Researcher: This site poses a mixed chemical problem. The target offers an oily surface of aromatic and aliphatic side chains on its helices, next to a strand whose backbone can still pair with a partner, and polar and charged loops around both. A binder has to cover the grease, pair with the strand and avoid burying charge without a partner. Here are the two chains.

Target, diacetyl reductase ((R)-acetoin forming) domain protein from the Terrabacteria group: MFLVWFMAHKPQQNNLKNNITKGKIINACSIAGHESYEMLSTYSASKHAVRSFTQAAAKELAQDHITVNAYCPGVAKTEMWDRIDAEMVRYNDELQPGEAFAEFSAAIKLGRYQEPRDVANLVSFLASDDSDYITGQAILTDGGLVYR

Starting binder, a minibinder of 84 residues: SEEEEFLESLDRRIIVNNTEPVNGIGPVLVLEFRGVRYVLIEIEEGVYVLARDKNGEKLAELTIPKEDLEKMSPEEFMRLVRSN

Predicted structure:
Amino acid sequence: MFLVWFMAHKPQQNNLKNNITKGKIINACSIAGHESYEMLSTYSASKHAVRSFTQAAAKELAQDHITVNAYCPGVAKTEMWDRIDAEMVRYNDELQPGEAFAEFSAAIKLGRYQEPRDVANLVSFLASDDSDYITGQAILTDGGLVYR
Amino acid sequence: SEEEEFLESLDRRIIVNNTEPVNGIGPVLVLEFRGVRYVLIEIEEGVYVLARDKNGEKLAELTIPKEDLEKMSPEEFMRLVRSN
């Protein structure tokens, strides 16, 4: 499997440090790393921890010319959000199926739910030389949902 | 071999740390090969691919079904991406 094969061969963080060359570490975070969300307390805590790790690692690795950043996706129409919507509906009799997702999506200032290209574009930028002066940041790519 | 050459040519300076979907966006992988940066994202339909050259110009954007990607050699992948 091509993707699984690549995941099995990707370098370790320590290898970057030993190679005295410029490096990029990019952590998967979330809007939940900047806000705690009702019904998602454990998930939100885990993503706040990613943001904290990103900051600490950035400080520790700066002398090695390694930047450490995180990307924070917003709301995409996916099976994960179907499960989140279903849990919220299960515990709130006032919600119909799909309504929790619709409420989150309606708050997106750019007027559409997120697509894979929105994440890919930020990750590509964070992997590029154009982001060399950005480190320790958990960058929201959420269409204007969270302001922190 | 072609696979060995591809593996040896990968830019190992870029690490993406994720083992699970984030807000419905699946695992993300970044690799660089012969001056092209590939961002791969696992999604429900397969694997979304964005490719850019050294100047930041988009070379390709496509989704490859998982079953097709599983059968694909690295060179077949590169040809497919570069032909789009």

Modeller: All the structures are modelled, and each effect on binding comes from a score computed on the interface, not from an experiment. Whether any version really binds is unknown. In the starting model, the binder's first strand, around Ile15, pairs backbone to backbone with target Lys24, Ile26 and Ala28. Its third and fourth strands lie against the target helix containing Ala120 and Val123, and several hydrophobic residues gather around target Phe2. This starting binder is the first reference.

Researcher: Take a double swap on two strands: valine 16 to threonine and valine 39 to threonine. Val16 packs against target Ile26, and Val39 against target Ala120, Val123 and Ser124. Weaker or stronger?

Modeller: Neither, by prediction; the reference stays. Thr16 only grazes Ile26, while Thr39 keeps Ala120 and Val123 but loses Ser124. Threonine is close to valine in size, which may be why so little changes.

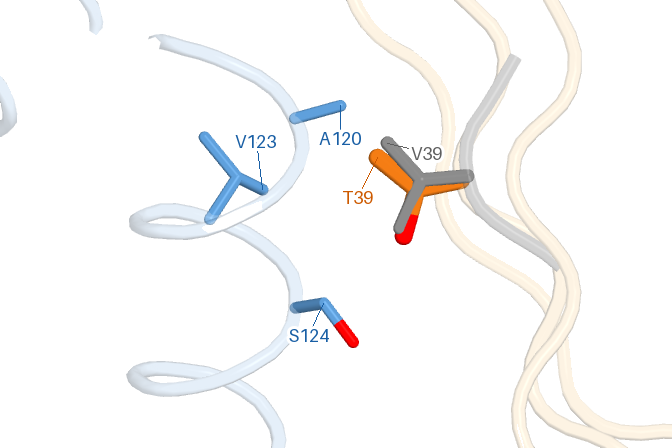
Binder valine 39 to threonine, with the old side chain in gray, the new one in orange and target Ala120, Val123 and Ser124 in blue. These views use one predicted model apiece and draw its polar contacts as dashes; the discussion ignores those that don't recur across predictions.

Researcher: Next, arginine 37 to leucine with phenylalanine 77 to alanine. Arg37, on the third strand, lies along target Ser124, Ala127 and Ser128; Phe77, on the last helix, sits on target Phe2. If this variant were made, would it lose grip on the target?

Modeller: Yes, its grip is predicted to loosen, so the reference is kept. Leu37 still touches Ser124 and Ala127 but not Ser128, and Ala77 still reaches Phe2 with a much smaller side chain. Lost positive charge at 37 and lost aromatic bulk at 77 are both plausible causes, and the pair can't separate them.

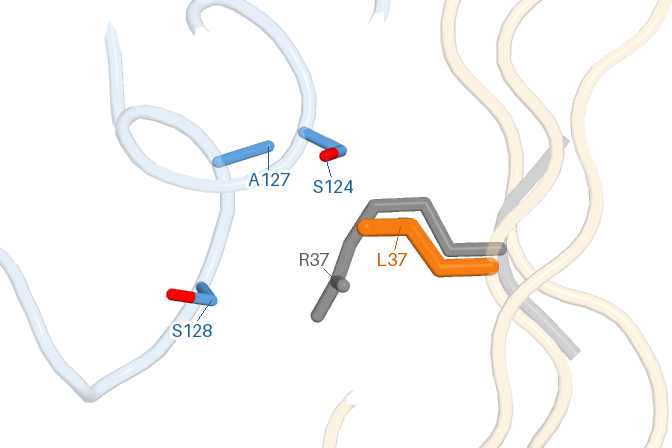
Binder arginine 37 to leucine, shown with target Ser124, Ala127 and Ser128.

Researcher: Now a single loop swap, asparagine 18 to serine. Asn18 packs on target Ala28. How does this variant compare with the reference in predicted affinity?

Modeller: It outperforms the reference and replaces it. The contacts don't explain the gain: Ser18 only brushes target Ala28 and Tyr71, and a few contacts elsewhere disappear, including binder Leu29 on target Phe6.

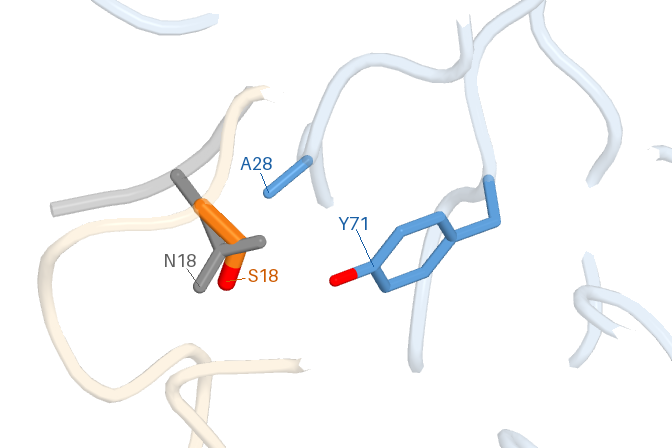
Binder asparagine 18 to serine, shown with target Ala28 and Tyr71.

Researcher: With Ser18 in place, consider leucine 50 to isoleucine on the fourth strand. Leu50 packs on target Ala120 and Asn121. Is predicted binding better after this swap, or not?

Modeller: Not better; it is about unchanged, and the reference stands. Ile50 keeps Ala120 and trades Asn121 for Arg117. The two side chains are equally hydrophobic in character and the same size, so a near tie is reasonable.

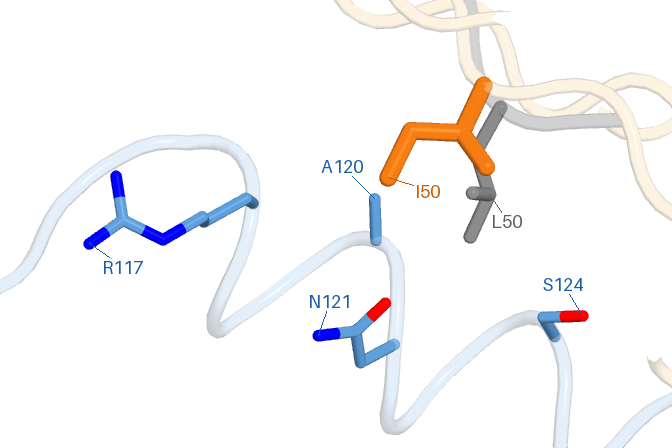
Binder leucine 50 to isoleucine, shown with target Arg117, Ala120, Asn121 and Ser124.

Researcher: Back to position 37, with arginine 37 to glutamate alone. In the reference, Arg37 hydrogen-bonds to target Ser124 and packs on Ser124, Ala127 and Ser128. Does the variant bind more tightly or more loosely?

Modeller: Far more loosely, according to the prediction, so the swap is not carried forward. Glu37 keeps the hydrogen bond to Ser124 but loses the packing, and the whole binder shifts in the model. Reversing the charge is the likely problem, since target Asp129 lies in the same loop as Ser128.

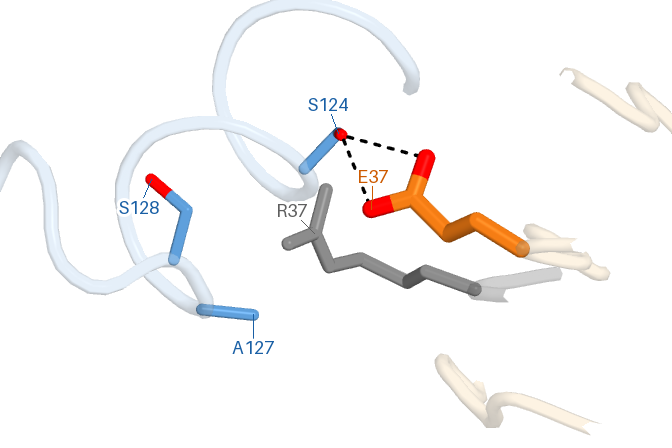
Binder arginine 37 to glutamate, shown with target Ser124, Ala127 and Ser128.

Researcher: On the first strand, isoleucine 15 to methionine. Ile15 packs on target Leu16, and its backbone bonds to the backbones of Lys24 and Ile26. Is the interaction likely to be reinforced?

Modeller: No, it is predicted to be left about as it is, and the reference doesn't change. Met15 keeps both backbone hydrogen bonds and packs on target Ile25 instead of Leu16. One hydrophobic side chain replaces another, and the strand pairing survives.

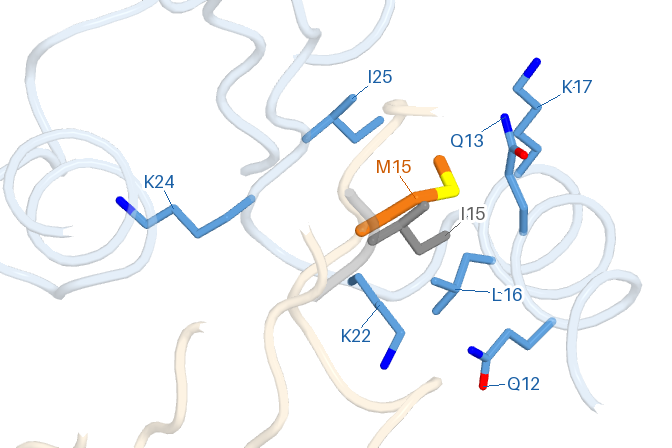
Binder isoleucine 15 to methionine, shown with target Gln12, Gln13, Leu16, Lys17, Lys22, Lys24 and Ile25.

Researcher: Leucine 10 to methionine plus tyrosine 48 to glutamate. Leu10 has no steady contact in the reference, whereas Tyr48 lies across target Pro116, Arg117 and Ala120. Weaker or stronger?

Modeller: Weaker, by prediction, and the reference holds. Met10 gains target His9, but Glu48 keeps only Pro116. Replacing a broad aromatic ring with a charged chain probably costs contact on this surface, although the loss belongs to the pair.

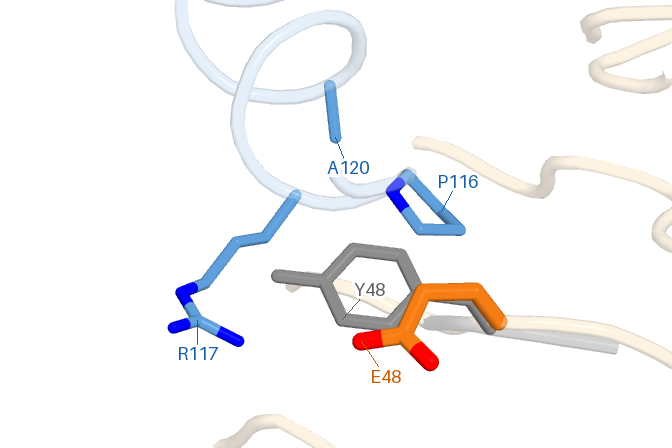
Binder tyrosine 48 to glutamate, shown with target Pro116, Arg117 and Ala120.

Researcher: Isoleucine 25 to serine, by itself. Ile25 sits in a loop and packs on target Ala76 and Val119. Would this variant lose grip?

Modeller: Yes, its grip is predicted to loosen; Ile25 stays in the reference. Ser25 leaves both residues and just grazes target Thr78. A small polar side chain can't replace the hydrophobic contact, which is the likely reason.

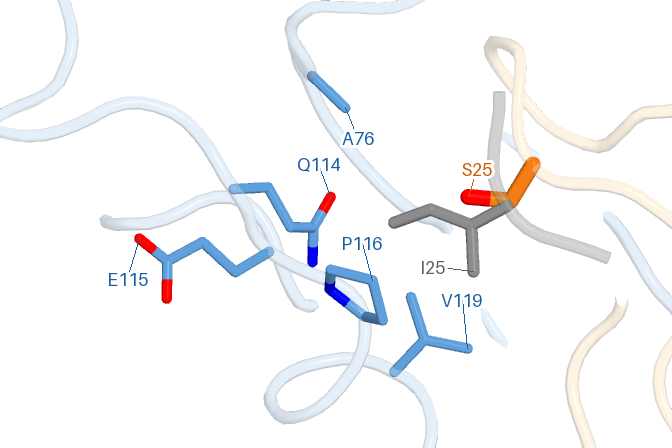
Binder isoleucine 25 to serine, shown with target Ala76, Gln114, Glu115, Pro116 and Val119.

Researcher: Leucine 7 to isoleucine on the first helix, with valine 39 to leucine on the third strand. Leu7 has no steady target contact at present; Val39 packs on target Ala120, Val123 and Ser124. How does the variant compare?

Modeller: It is predicted to fall short of the reference, which remains in place. Ile7 picks up target His9, and Leu39 touches the same three residues as Val39. The listed contacts don't account for the drop; the larger side chain at 39 may fit less well, but that is only a guess.

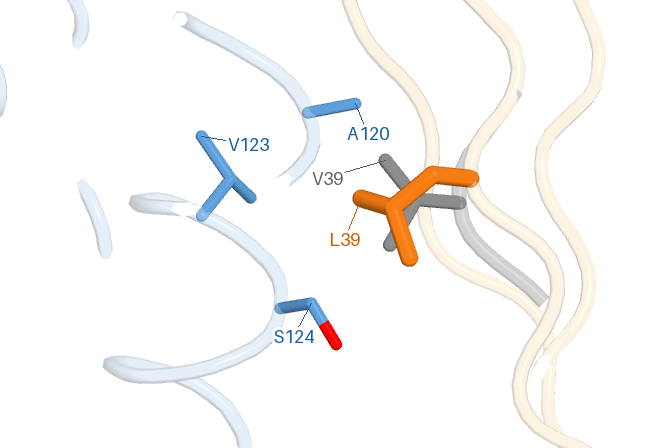
Binder valine 39 to leucine, shown with target Ala120, Val123 and Ser124.

Researcher: Two tryptophans at once: glutamate 3 to tryptophan on the first helix and asparagine 23 to tryptophan in a loop. Glu3 touches nothing steadily, and the Asn23 side chain hydrogen-bonds to the backbone of target Gly74. Is predicted binding better, or not?

Modeller: Better, yes, and both swaps enter the reference. Trp3 packs on target Trp5 and Phe6. Trp23 spreads over a wide hydrophobic area including target Tyr43, Pro73, Met80 and Trp81, hydrogen-bonds to Ser30, and bonds through its own backbone to Thr78. Large aromatic side chains plausibly suit such surroundings, but the gain can't be divided between them.

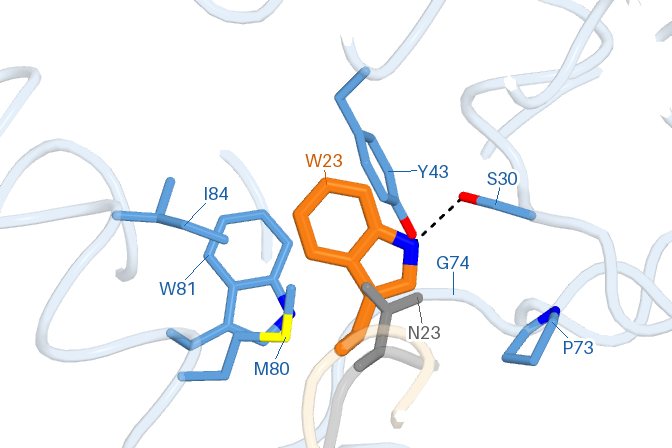
Binder asparagine 23 to tryptophan, shown with target Ser30, Tyr43, Pro73, Gly74, Met80, Trp81 and Ile84.

Researcher: On that new reference, glutamate 8 to aspartate and proline 21 to glutamate. Neither old residue has a steady target contact. Tighter or looser?

Modeller: Neither; the variant is predicted to bind about as well, so nothing is carried forward. Asp8 forms a salt bridge with target Lys10, while Glu21 still touches nothing. Trp3 loses its contacts with Trp5 and Phe6, which may offset the new charge pair.

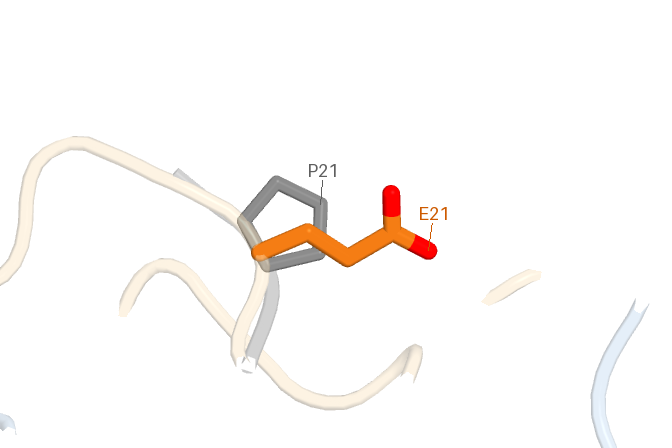
Binder proline 21 to glutamate, with no target residue close enough to be drawn.

Researcher: Then leucine 29 to isoleucine with valine 30 to glycine, neighbours on the second strand. Leu29 packs on target Phe6 and Met7; Val30 only skims Val123 and Ala127. Is the interaction likely to be reinforced?

Modeller: No, the prediction leaves it about level, and the reference stays. Neither new residue holds a steady contact. Elsewhere, binder Arg13 gains a salt bridge with target Asp129, which may compensate for some of what is lost.

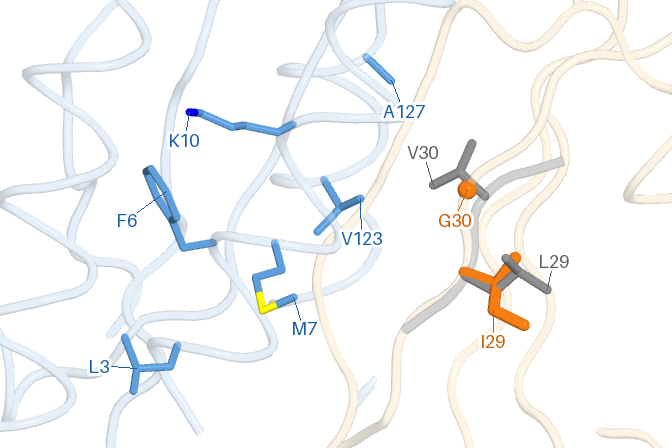
Binder leucine 29 to isoleucine and valine 30 to glycine, shown with target Leu3, Phe6, Met7, Lys10, Val123 and Ala127.

Researcher: Position 23 again: tryptophan 23 to glycine, together with glutamate 44 to aspartate. Trp23 has the broad contacts you described. The Glu44 side chain hydrogen-bonds to the backbone of target Glu79, near that residue's own negative charge, and packs on Thr78. Weaker or stronger?

Modeller: Stronger, by prediction, and both swaps join the reference. Gly23 gives up every side-chain contact and keeps only its backbone hydrogen bond to Thr78. Asp44 keeps its bond to the Glu79 backbone and packs on Glu79 rather than Thr78. The contact changes don't explain the improvement, and neither swap can claim it alone.

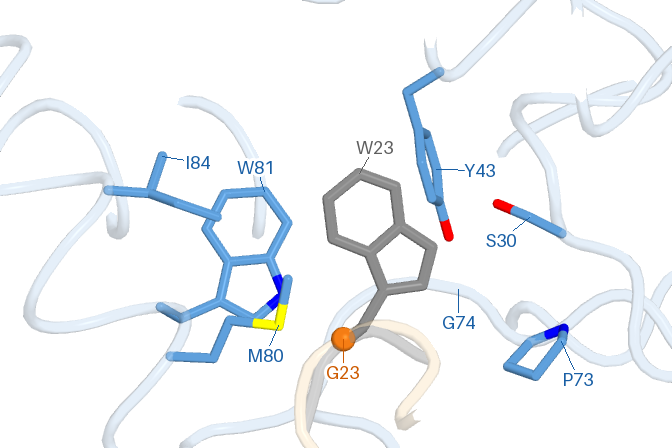
Binder tryptophan 23 to glycine, shown with target Ser30, Tyr43, Pro73, Gly74, Met80, Trp81 and Ile84.

Researcher: Arginine 12 to isoleucine and isoleucine 25 to asparagine, both in loops. The Arg12 side chain hydrogen-bonds to the backbone of target His9, and Ile25 packs on Ala76 and Val119. Does this variant lose grip?

Modeller: Yes, predicted binding loosens, and the reference is retained. Ile12 merely skims target Leu16 and Asn19. Asn25 holds Val119 but not Ala76, and the Gly23 backbone bond to Thr78 is lost too. A polar residue in a hydrophobic contact is a likely contributor, as with serine at 25, though Arg12 changed as well.

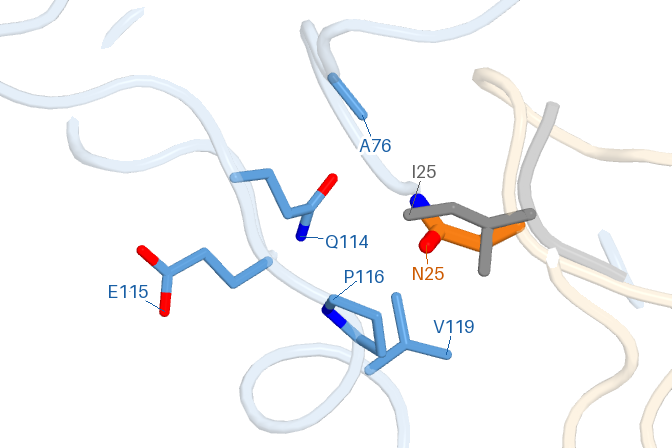
Binder isoleucine 25 to asparagine, shown with target Ala76, Gln114, Glu115, Pro116 and Val119.

Researcher: Tryptophan 3 to asparagine, alone. Trp3 now packs on target Phe6. How does it compare in predicted affinity?

Modeller: It falls short of the reference, so Trp3 stays. Asn3 has no steady contact with the target. New contacts appear elsewhere, such as binder Pro74 on target Trp5, but they don't make up the difference. Losing an aromatic partner for Phe6 is the probable reason.

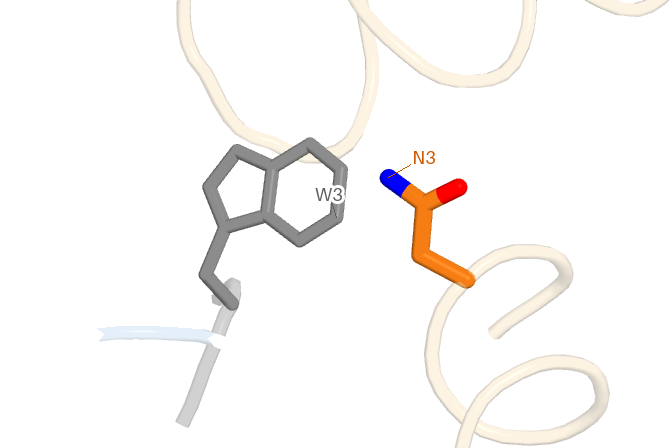
Binder tryptophan 3 to asparagine, with the old binder laid onto the new pose and no target residue close enough to be drawn.

Researcher: Arginine 37 to histidine with aspartate 44 to serine. Arg37 bonds to target Ser124 and packs on Ser124, Ala127 and Ser128; Asp44 holds the Glu79 backbone through its side chain. Better or not?

Modeller: Not; it is predicted to be worse, and both old residues remain. His37 just grazes Ala127 and Ser128, and Ser44 has no steady contact. Histidine is shorter than arginine and usually carries less positive charge, which may matter here, but Asp44 was lost at the same time.

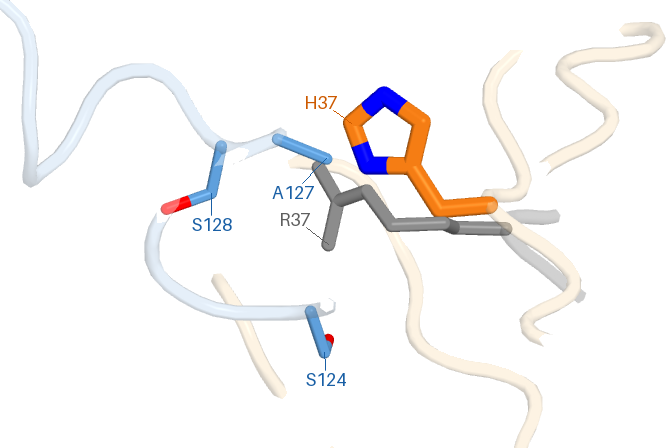
Binder arginine 37 to histidine, shown with target Ser124, Ala127 and Ser128.

Researcher: Arginine 12 to alanine and leucine 29 to tryptophan. Arg12 bonds to the His9 backbone, and Leu29 packs on target Leu3 and Phe6. Tighter or looser than the reference?

Modeller: Neither; predicted binding is about the same, and the reference is unchanged. Ala12 barely meets target Pro11, and Trp29 finds no steady contact. Why losing both sets of contacts costs so little isn't clear from the model.

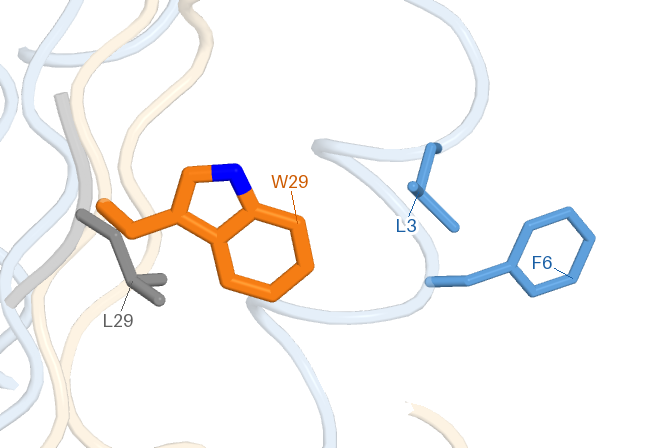
Binder leucine 29 to tryptophan, shown with target Leu3 and Phe6.

Researcher: Which binder is the overall best, then?

Modeller: The one carrying Trp3, Ser18, Gly23 and Asp44. It is predicted to bind far better than the starting design, and its modelled interface is confident.

Final binder: SEWEEFLESLDRRIIVNSTEPVGGIGPVLVLEFRGVRYVLIEIDEGVYVLARDKNGEKLAELTIPKEDLEKMSPEEFMRLVRSN

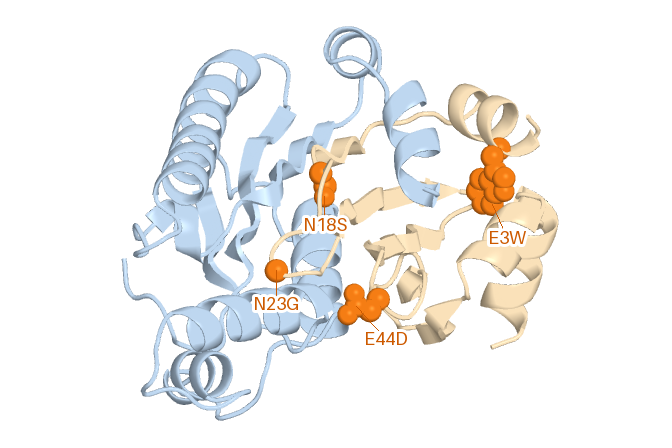
The whole final complex, with the target in pale blue, the binder in pale orange and the side chains that differ from the start as orange spheres.

Researcher: What does this target want from a binder?

Modeller: The predictions favor a hydrophobic residue at 25, against target Ala76 and Val119; serine alone does worse there, and asparagine does worse in a pair. They favor arginine at 37, beside Ser124, Ala127 and Ser128. Glutamate is far worse on its own, and leucine and histidine are worse in pairs, so avoid negative charge there above all.

At 3, tryptophan against Phe6 is favored over asparagine. At 18, serine is favored over asparagine, for reasons the contacts don't show. Tyrosine at 48 looks better than glutamate over Pro116, Arg117 and Ala120, though only a paired swap tests it.

Some positions are forgiving. Isoleucine or methionine serves at 15 while the backbone pairing with Lys24 and Ile26 holds, and leucine or isoleucine serves at 50. At 39, valine or threonine seems acceptable and leucine less so, again from pairs. Position 29 also tolerates change in the pairs tried.

Positions 23 and 44 need more caution. Glycine 23 and aspartate 44 are favored together, while tryptophan 23 also arrived in an improving pair, so contact area alone is a poor guide. An acid at 44, bonded to the Glu79 backbone, looks preferable to serine, but that comparison included a change at 37. Overall, the predictions favor keeping the strand pairing, matching grease with grease, and keeping Arg37.